The target is the ribosomal silencing factor RsfS from Pseudomonadota.

Target sequence: MKNPPILAEQQTALAKTTLDDRKAENIVAINLVGKSSMAEAMLIATGTSRTHVLSLAEYTMQALKEAGAQIHGVEGTENGEWVLIDTGDIIVHIFQEEARELYRLDRLWAVNFDEPTDDEQLDLTANL

Starting nanobody, numbered sequentially along the chain: QVQLAESGGGLVQAGGSLRLSCAASGRLISLPTIGWFRQAPGKERDFVAGIQVLFDNTYYADSVKGRFTITRDNYKNTLYLQMDSLKPEDTAVYYCKGRPLPPSPGGNPDVWGQGTLVTVSS

Computed backbone of the complex, before any changes:
Amino acid sequence: MKNPPILAEQQTALAKTTLDDRKAENIVAINLVGKSSMAEAMLIATGTSRTHVLSLAEYTMQALKEAGAQIHGVEGTENGEWVLIDTGDIIVHIFQEEARELYRLDRLWAVNFDEPTDDEQLDLTANL
Amino acid sequence: QVQLAESGGGLVQAGGSLRLSCAASGRLISLPTIGWFRQAPGKERDFVAGIQVLFDNTYYADSVKGRFTITRDNYKNTLYLQMDSLKPEDTAVYYCKGRPLPPSPGGNPDVWGQGTLVTVSS
């Protein structure tokens, strides 16, 4: 029998602890309750190399699975520049510093909830 | 690699409505931004509408603001374009486009659907 479902808050704490124990850098946890229908929280962390990013992803997925969370999707394990883990309740992004800076994901997904300007609308279009 | 497939195109009279669908073969969260483009006969492909998947921030070309609405269904991994008050100049092949994660050096391959034809008669 499965254990009772692990809550998003518990998944976030576990993932954050796992990432920290495995020496991920610049760990940021973002509360999405009331802001997104895709997840209740998002974590962003940086690995120092392709191998480190992949290792962080593997340890994080294993810790979540062992605690009873389900892994609904994993993307980016072929390259190791940017890995996305989706449990249905939380989203974990692990990427190398260059990718994090290039795309300014903190800004895109978490930092600025105000209506976009015309310049930001043009930037979105160019990224499409 | 995520694949996109459009449906819902057809023939409609001016002033009418259509809803286009874009079904993704994987989770929409792997496409941080996704949107609609269109190509009228003899014209270049133009942006119509886009959405930032995580927070549902939506963007529209000026020519369609107030008439078109982009939405999505996370359960079905499907993007929609509700087109109201259609005009003959909206006649075009409509394409769904995304750029999946992760981006790569040397350019991330765009993912386009096959297109769905919308014809608006006067």

Every structure and outcome described here was computed, and none was measured.

The first mutant combined I29E in the binder's CDR1 loop with Y59E in CDR2, and its predicted binding was weaker than that of the starting design, which remained the baseline. Both mutations replaced a largely nonpolar side chain with an acidic one, which is costly to bury. Neither design could be placed reliably on the target, however, so no contact explained the loss.

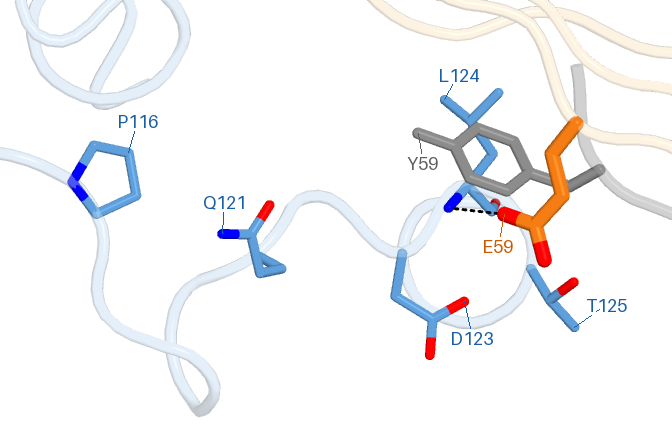
The Y59E site, with the old side chain in gray, the new one in orange, and target residues including Asp123, Leu124 and Thr125 in blue. In every panel, a dashed line is a polar contact in that particular model; the text follows the consensus of the predictions, so the two can differ.

F55A in CDR2 with P102L in CDR3 was inferior by the score. The first mutation removed an aromatic ring, and the second exchanged a rigid proline for a more flexible residue. The binding geometry stayed too uncertain to show which mattered.

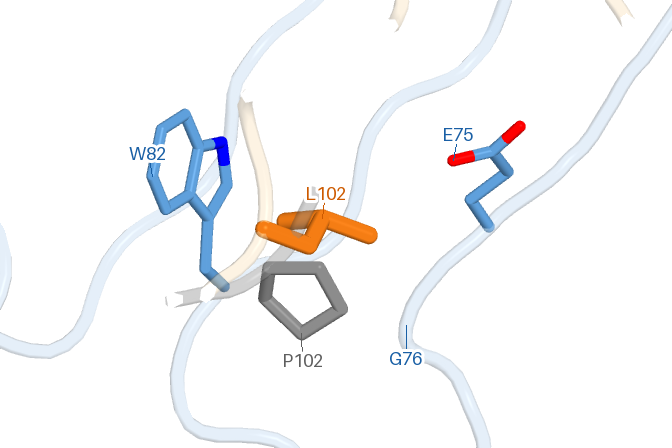
P102L is shown with target Glu75, Gly76 and Trp82.

The CDR1 mutations I29M and G35V were expected to give a weaker binder. Methionine kept position 29 hydrophobic but removed its branching, while valine added bulk where there had been no side chain. No dependable contacts were available to interpret either change.

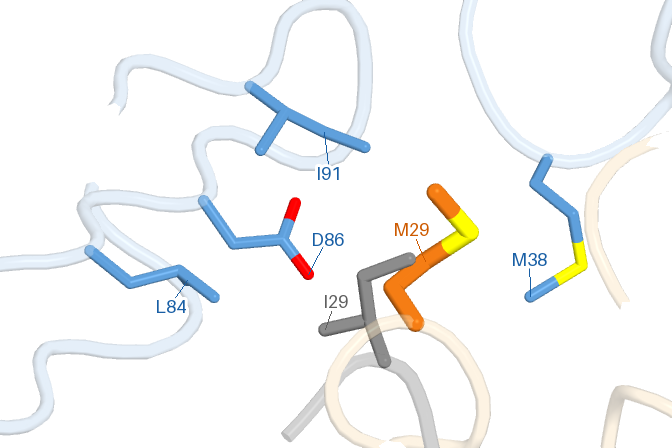
I29M is shown with target Met38, Leu84, Asp86 and Ile91.

With V53F and Y59F in CDR2 and R99Q in CDR3, predicted binding was weaker than the baseline's. This mutant gained an aromatic ring and lost a hydroxyl group and a positive charge. Its position on the target was unresolved, and the three effects could not be separated.

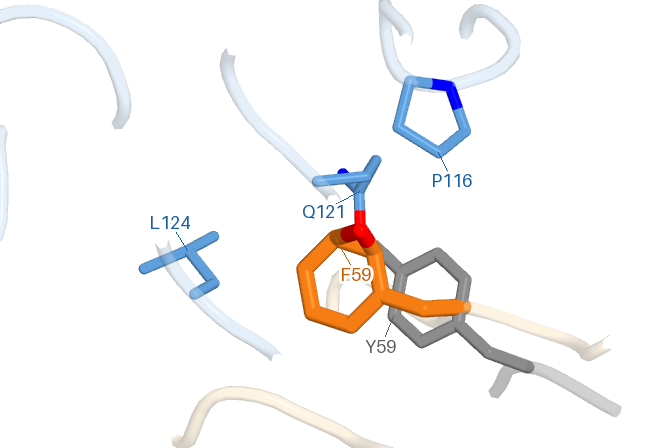
Y59F appears alongside target Pro116, Gln121 and Leu124.

The neighboring CDR2 mutations L54N and F55V made a mutant that was inferior by the score. One side chain became polar and the other smaller, so the loop may have offered too little hydrophobic surface, although no reliable model of the complex supported that inference.

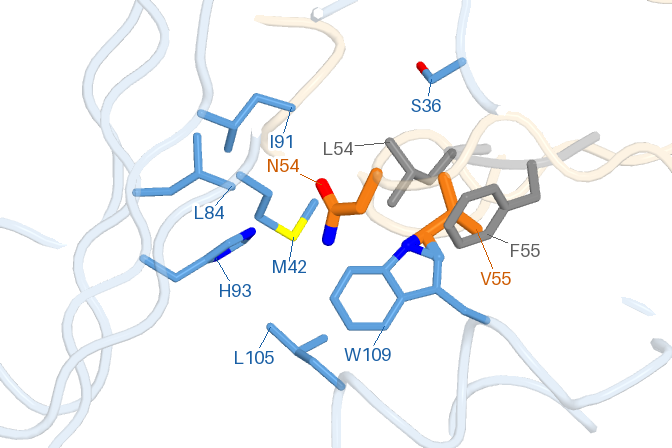
L54N and F55V are drawn with target residues including Ser36, Met42 and Trp109.

Combining Y59F with the CDR3 mutations P102K and P103G weakened predicted binding. Replacing two consecutive prolines added a charge and probably loosened the loop, which could make it costlier to order on binding. The contacts were too uncertain to settle the cause.

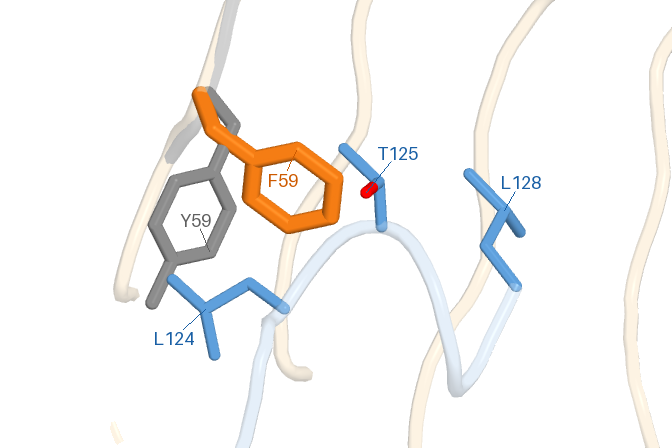
Y59F is shown with target Leu124, Thr125 and Leu128, with the old binder superimposed on the new pose.

A mutant carrying F55V and K97G was expected to be a weaker binder. It lost the aromatic ring at position 55 and a long, charged side chain at the base of CDR3. Again, no credible binding mode emerged to explain the result.

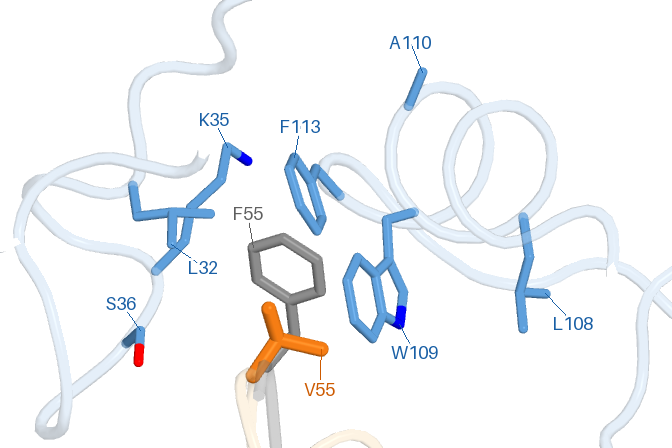
F55V is drawn with target residues including Leu32, Lys35, Trp109 and Phe113.

G35Y, Q52L and P105R, one in each CDR, were together inferior by the score. They introduced a bulky ring, a hydrophobic group in place of an amide, and a positive charge. Where these groups would meet the target remained unclear.

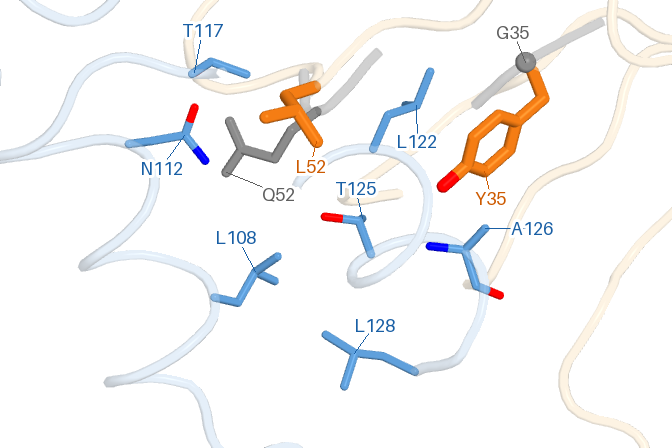
Q52L and G35Y appear with target residues including Leu108, Leu122, Thr125 and Leu128.

R27Y and T33Y in CDR1, together with L54P in CDR2, gave weaker predicted binding, and the starting design was still the baseline. The tyrosines added aromatic surface, while proline removed a backbone hydrogen-bond donor and restricted the loop. Without a trustworthy placement, the loss could not be traced to any of them.

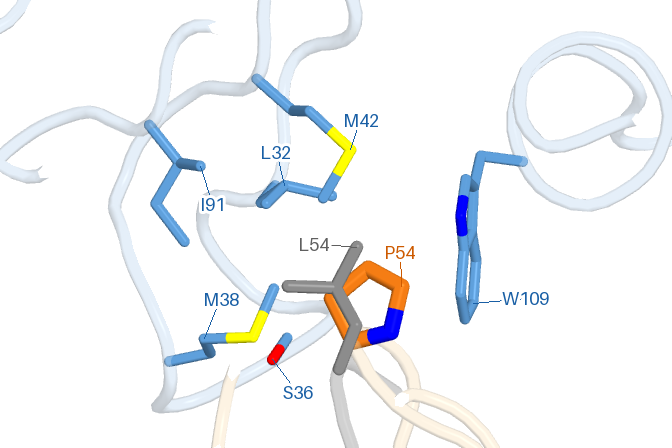
L54P is shown with target residues including Leu32, Ser36, Met42 and Trp109.

The next mutant combined Y59F with P103F and P109L in CDR3, and its predicted binding was far stronger. It became the baseline, and its placement on the target was clear enough to interpret. Binder Phe59 lay against target Leu124, Thr125 and Leu128 at the C-terminal end. Binder Phe103 rested on target Glu75, Gly76, Trp82 and Leu84, while binder Leu109 made no consistent contact.

A phenyl ring offers more surface than proline to a tryptophan and a leucine, so Phe103 plausibly anchored CDR3. Y59F had already appeared in two mutants that scored worse, so it did not guarantee a gain. None of the three mutations was tested alone, and the credit belonged to the set.

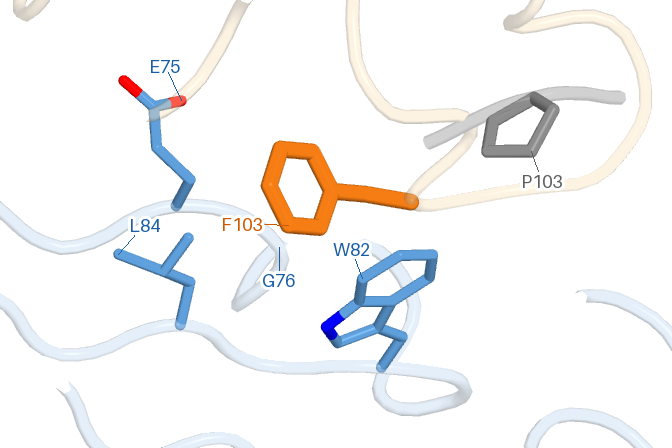
P103F is shown with target Glu75, Gly76, Trp82 and Leu84, with the old binder superimposed on the new pose.

Adding L28G in CDR1 and P105R in CDR3 produced a mutant far inferior by the score. In the baseline, binder Leu28 only grazed target Met38, and binder Pro105 lay against target Glu81. An arginine might have suited that acidic neighbor, but the mutant had no well-defined binding mode. Introducing a glycine and removing a proline may have unsettled the loops in this background; the old contacts alone did not explain so large a loss.

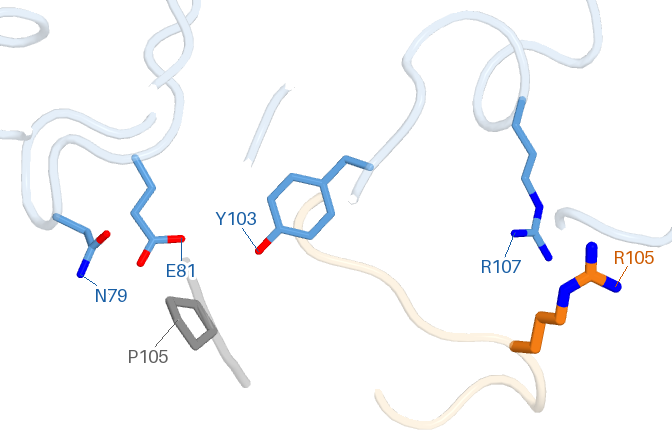
P105R is drawn with target Asn79, Glu81, Tyr103 and Arg107, with the mutant superimposed on the earlier design's pose.

I29V, L54Y and the reversion F59Y were expected to make a far weaker binder, and the baseline was kept. All three altered hydrophobic contacts. Binder Ile29 had nestled against target Met38, Asp86, Ile91 and Trp109. Binder Leu54 had touched target Ser36, Met42 and Trp109, with its backbone hydrogen-bonded to that serine. Valine may have underfilled the first site and tyrosine crowded the second, while the restored hydroxyl at position 59 may have suited target Leu124 and Leu128 poorly. The mutant could not be positioned reliably, so these explanations stayed conjectural.

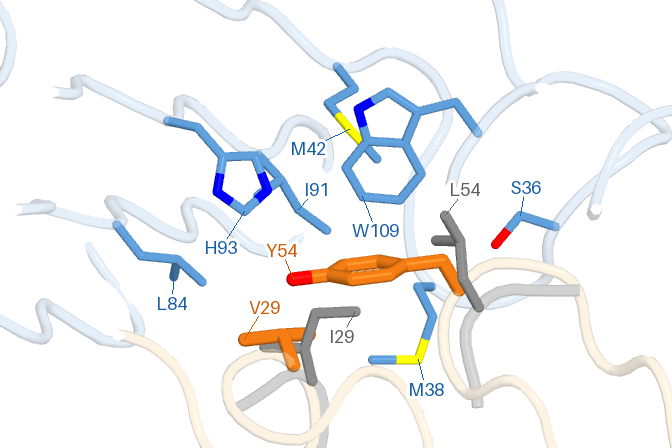
L54Y and I29V appear with target residues including Met38, Met42, Ile91 and Trp109.

P32A in CDR1, F55L in CDR2 and P100R in CDR3 gave a mutant superior by the score, and all three were carried forward. Binder Phe55 had contacted target Leu32, Lys35 and Val111, whereas Leu55 met target Phe113, keeping a hydrophobic contact with a different partner. Binder Ala32 gave up the contact that proline had made with target Trp109, and position 100 had no persistent contact before or after.

The interface also shifted elsewhere. Binder Ser30 reached target Glu75, and binder Asp56 gained a hydrogen bond to the backbone of target Ser37. Binder Thr33 traded packing against target Asn127 for a hydrogen bond to its backbone. Packing was lost between binder Gln52 and target Trp109, and between binder Leu54 and target Ser36. Removing two prolines may have let the loops settle differently, but no single mutation could be credited.

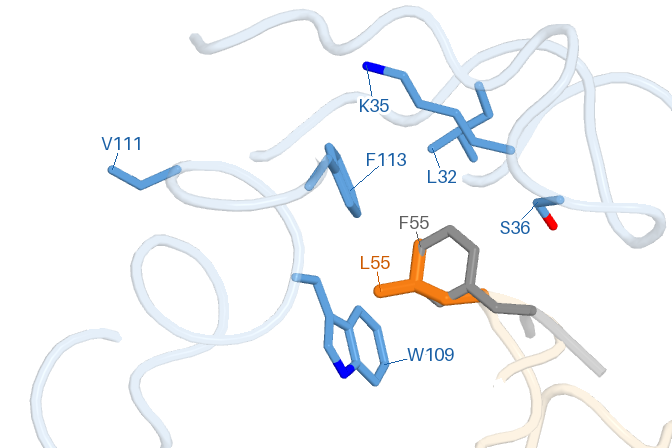
F55L is shown with target residues including Leu32, Lys35, Val111 and Phe113.

With I29L, L55I and F103H, predicted binding was far weaker, and the baseline stood. Binder Ile29 had fitted against target Met38, Leu84, Asp86 and Ile91, binder Leu55 against target Phe113, and binder Phe103 against the patch around target Trp82. The first two mutations only moved a side-chain branch, while histidine supplied a smaller, more polar ring. The mutant no longer had a dependable placement, suggesting that shape or hydrophobicity mattered greatly at one or more of these sites.

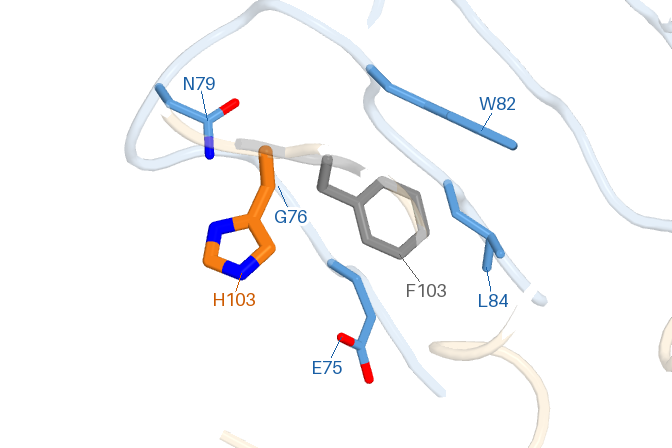
F103H is drawn with target Glu75, Gly76, Asn79, Trp82 and Leu84.

L28G and P105R were then tried on the baseline containing Ala32, Leu55 and Arg100, and the mutant was expected to be a stronger binder. Both mutations were kept. Where binder Pro105 had simply rested against target Glu81, Arg105 formed salt bridges with target Glu81 and Glu98. Binder Gly28 lost the leucine's marginal contact with target Met38, but neighboring binder Arg27 now lay against target Met38 and Gly88 and hydrogen-bonded to the methionine's backbone.

Charge pairing and a more flexible CDR1 could both have contributed. Yet the same two mutations had scored far worse before P32A, F55L and P100R were present. Their value therefore depended on the background, perhaps because the intervening mutations had repositioned the loops.

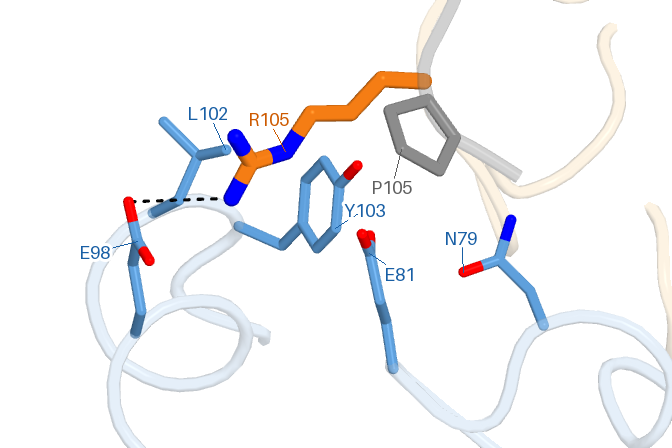
P105R appears with target Asn79, Glu81, Glu98, Leu102 and Tyr103.

This mutant was the best design overall, far superior to the start by the score, with an interface predicted at moderate confidence. It carried L28G, P32A, F55L, Y59F, P100R, P103F, P105R and P109L.

Final sequence: QVQLAESGGGLVQAGGSLRLSCAASGRGISLATIGWFRQAPGKERDFVAGIQVLLDNTFYADSVKGRFTITRDNYKNTLYLQMDSLKPEDTAVYYCKGRRLPFSRGGNLDVWGQGTLVTVSS

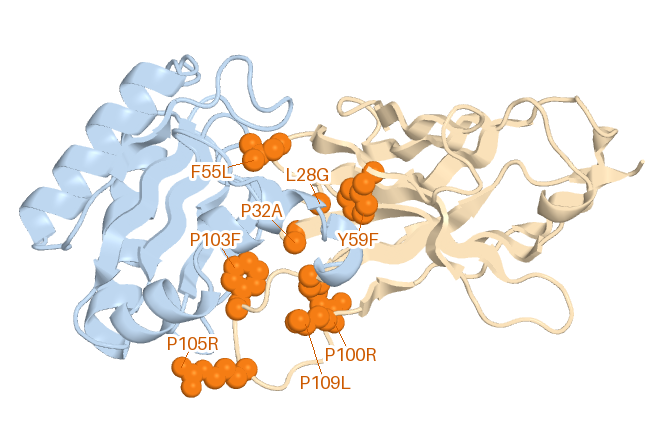
The whole final complex, with the target in pale blue, the binder in pale orange, and side chains that differ from the start as orange spheres.

Against RsfS, the predictions favored well-fitted hydrophobic side chains on all three binder loops. These were Ile29 against target Met38, Leu84 and Ile91; Leu54 against target Leu32, Met42 and Trp109; Leu55 against target Phe113; and Phe103, with Leu101 and Pro102, around target Trp82. Binder Phe59 and the framework residues Phe37 and Phe47 gathered around target Leu128.

The favored polar groups had specific partners. Binder Arg105 paired with target Glu81 and Glu98, and binder Arg27 with target Asp86. Binder Asp56, Arg72 and Asn74 hydrogen-bonded to target Ser37, while binder Thr33 and Lys97 held the target's C-terminal backbone.

The predictions disfavored combinations that reshaped the binder's aliphatic side chains at positions 29, 54 and 55 while placing more polar rings at 59 or 103. Because mutations always came in groups, these preferences were best supported for the set as a whole, and Gly28 with Arg105 was favored only once Ala32, Leu55 and Arg100 were in place.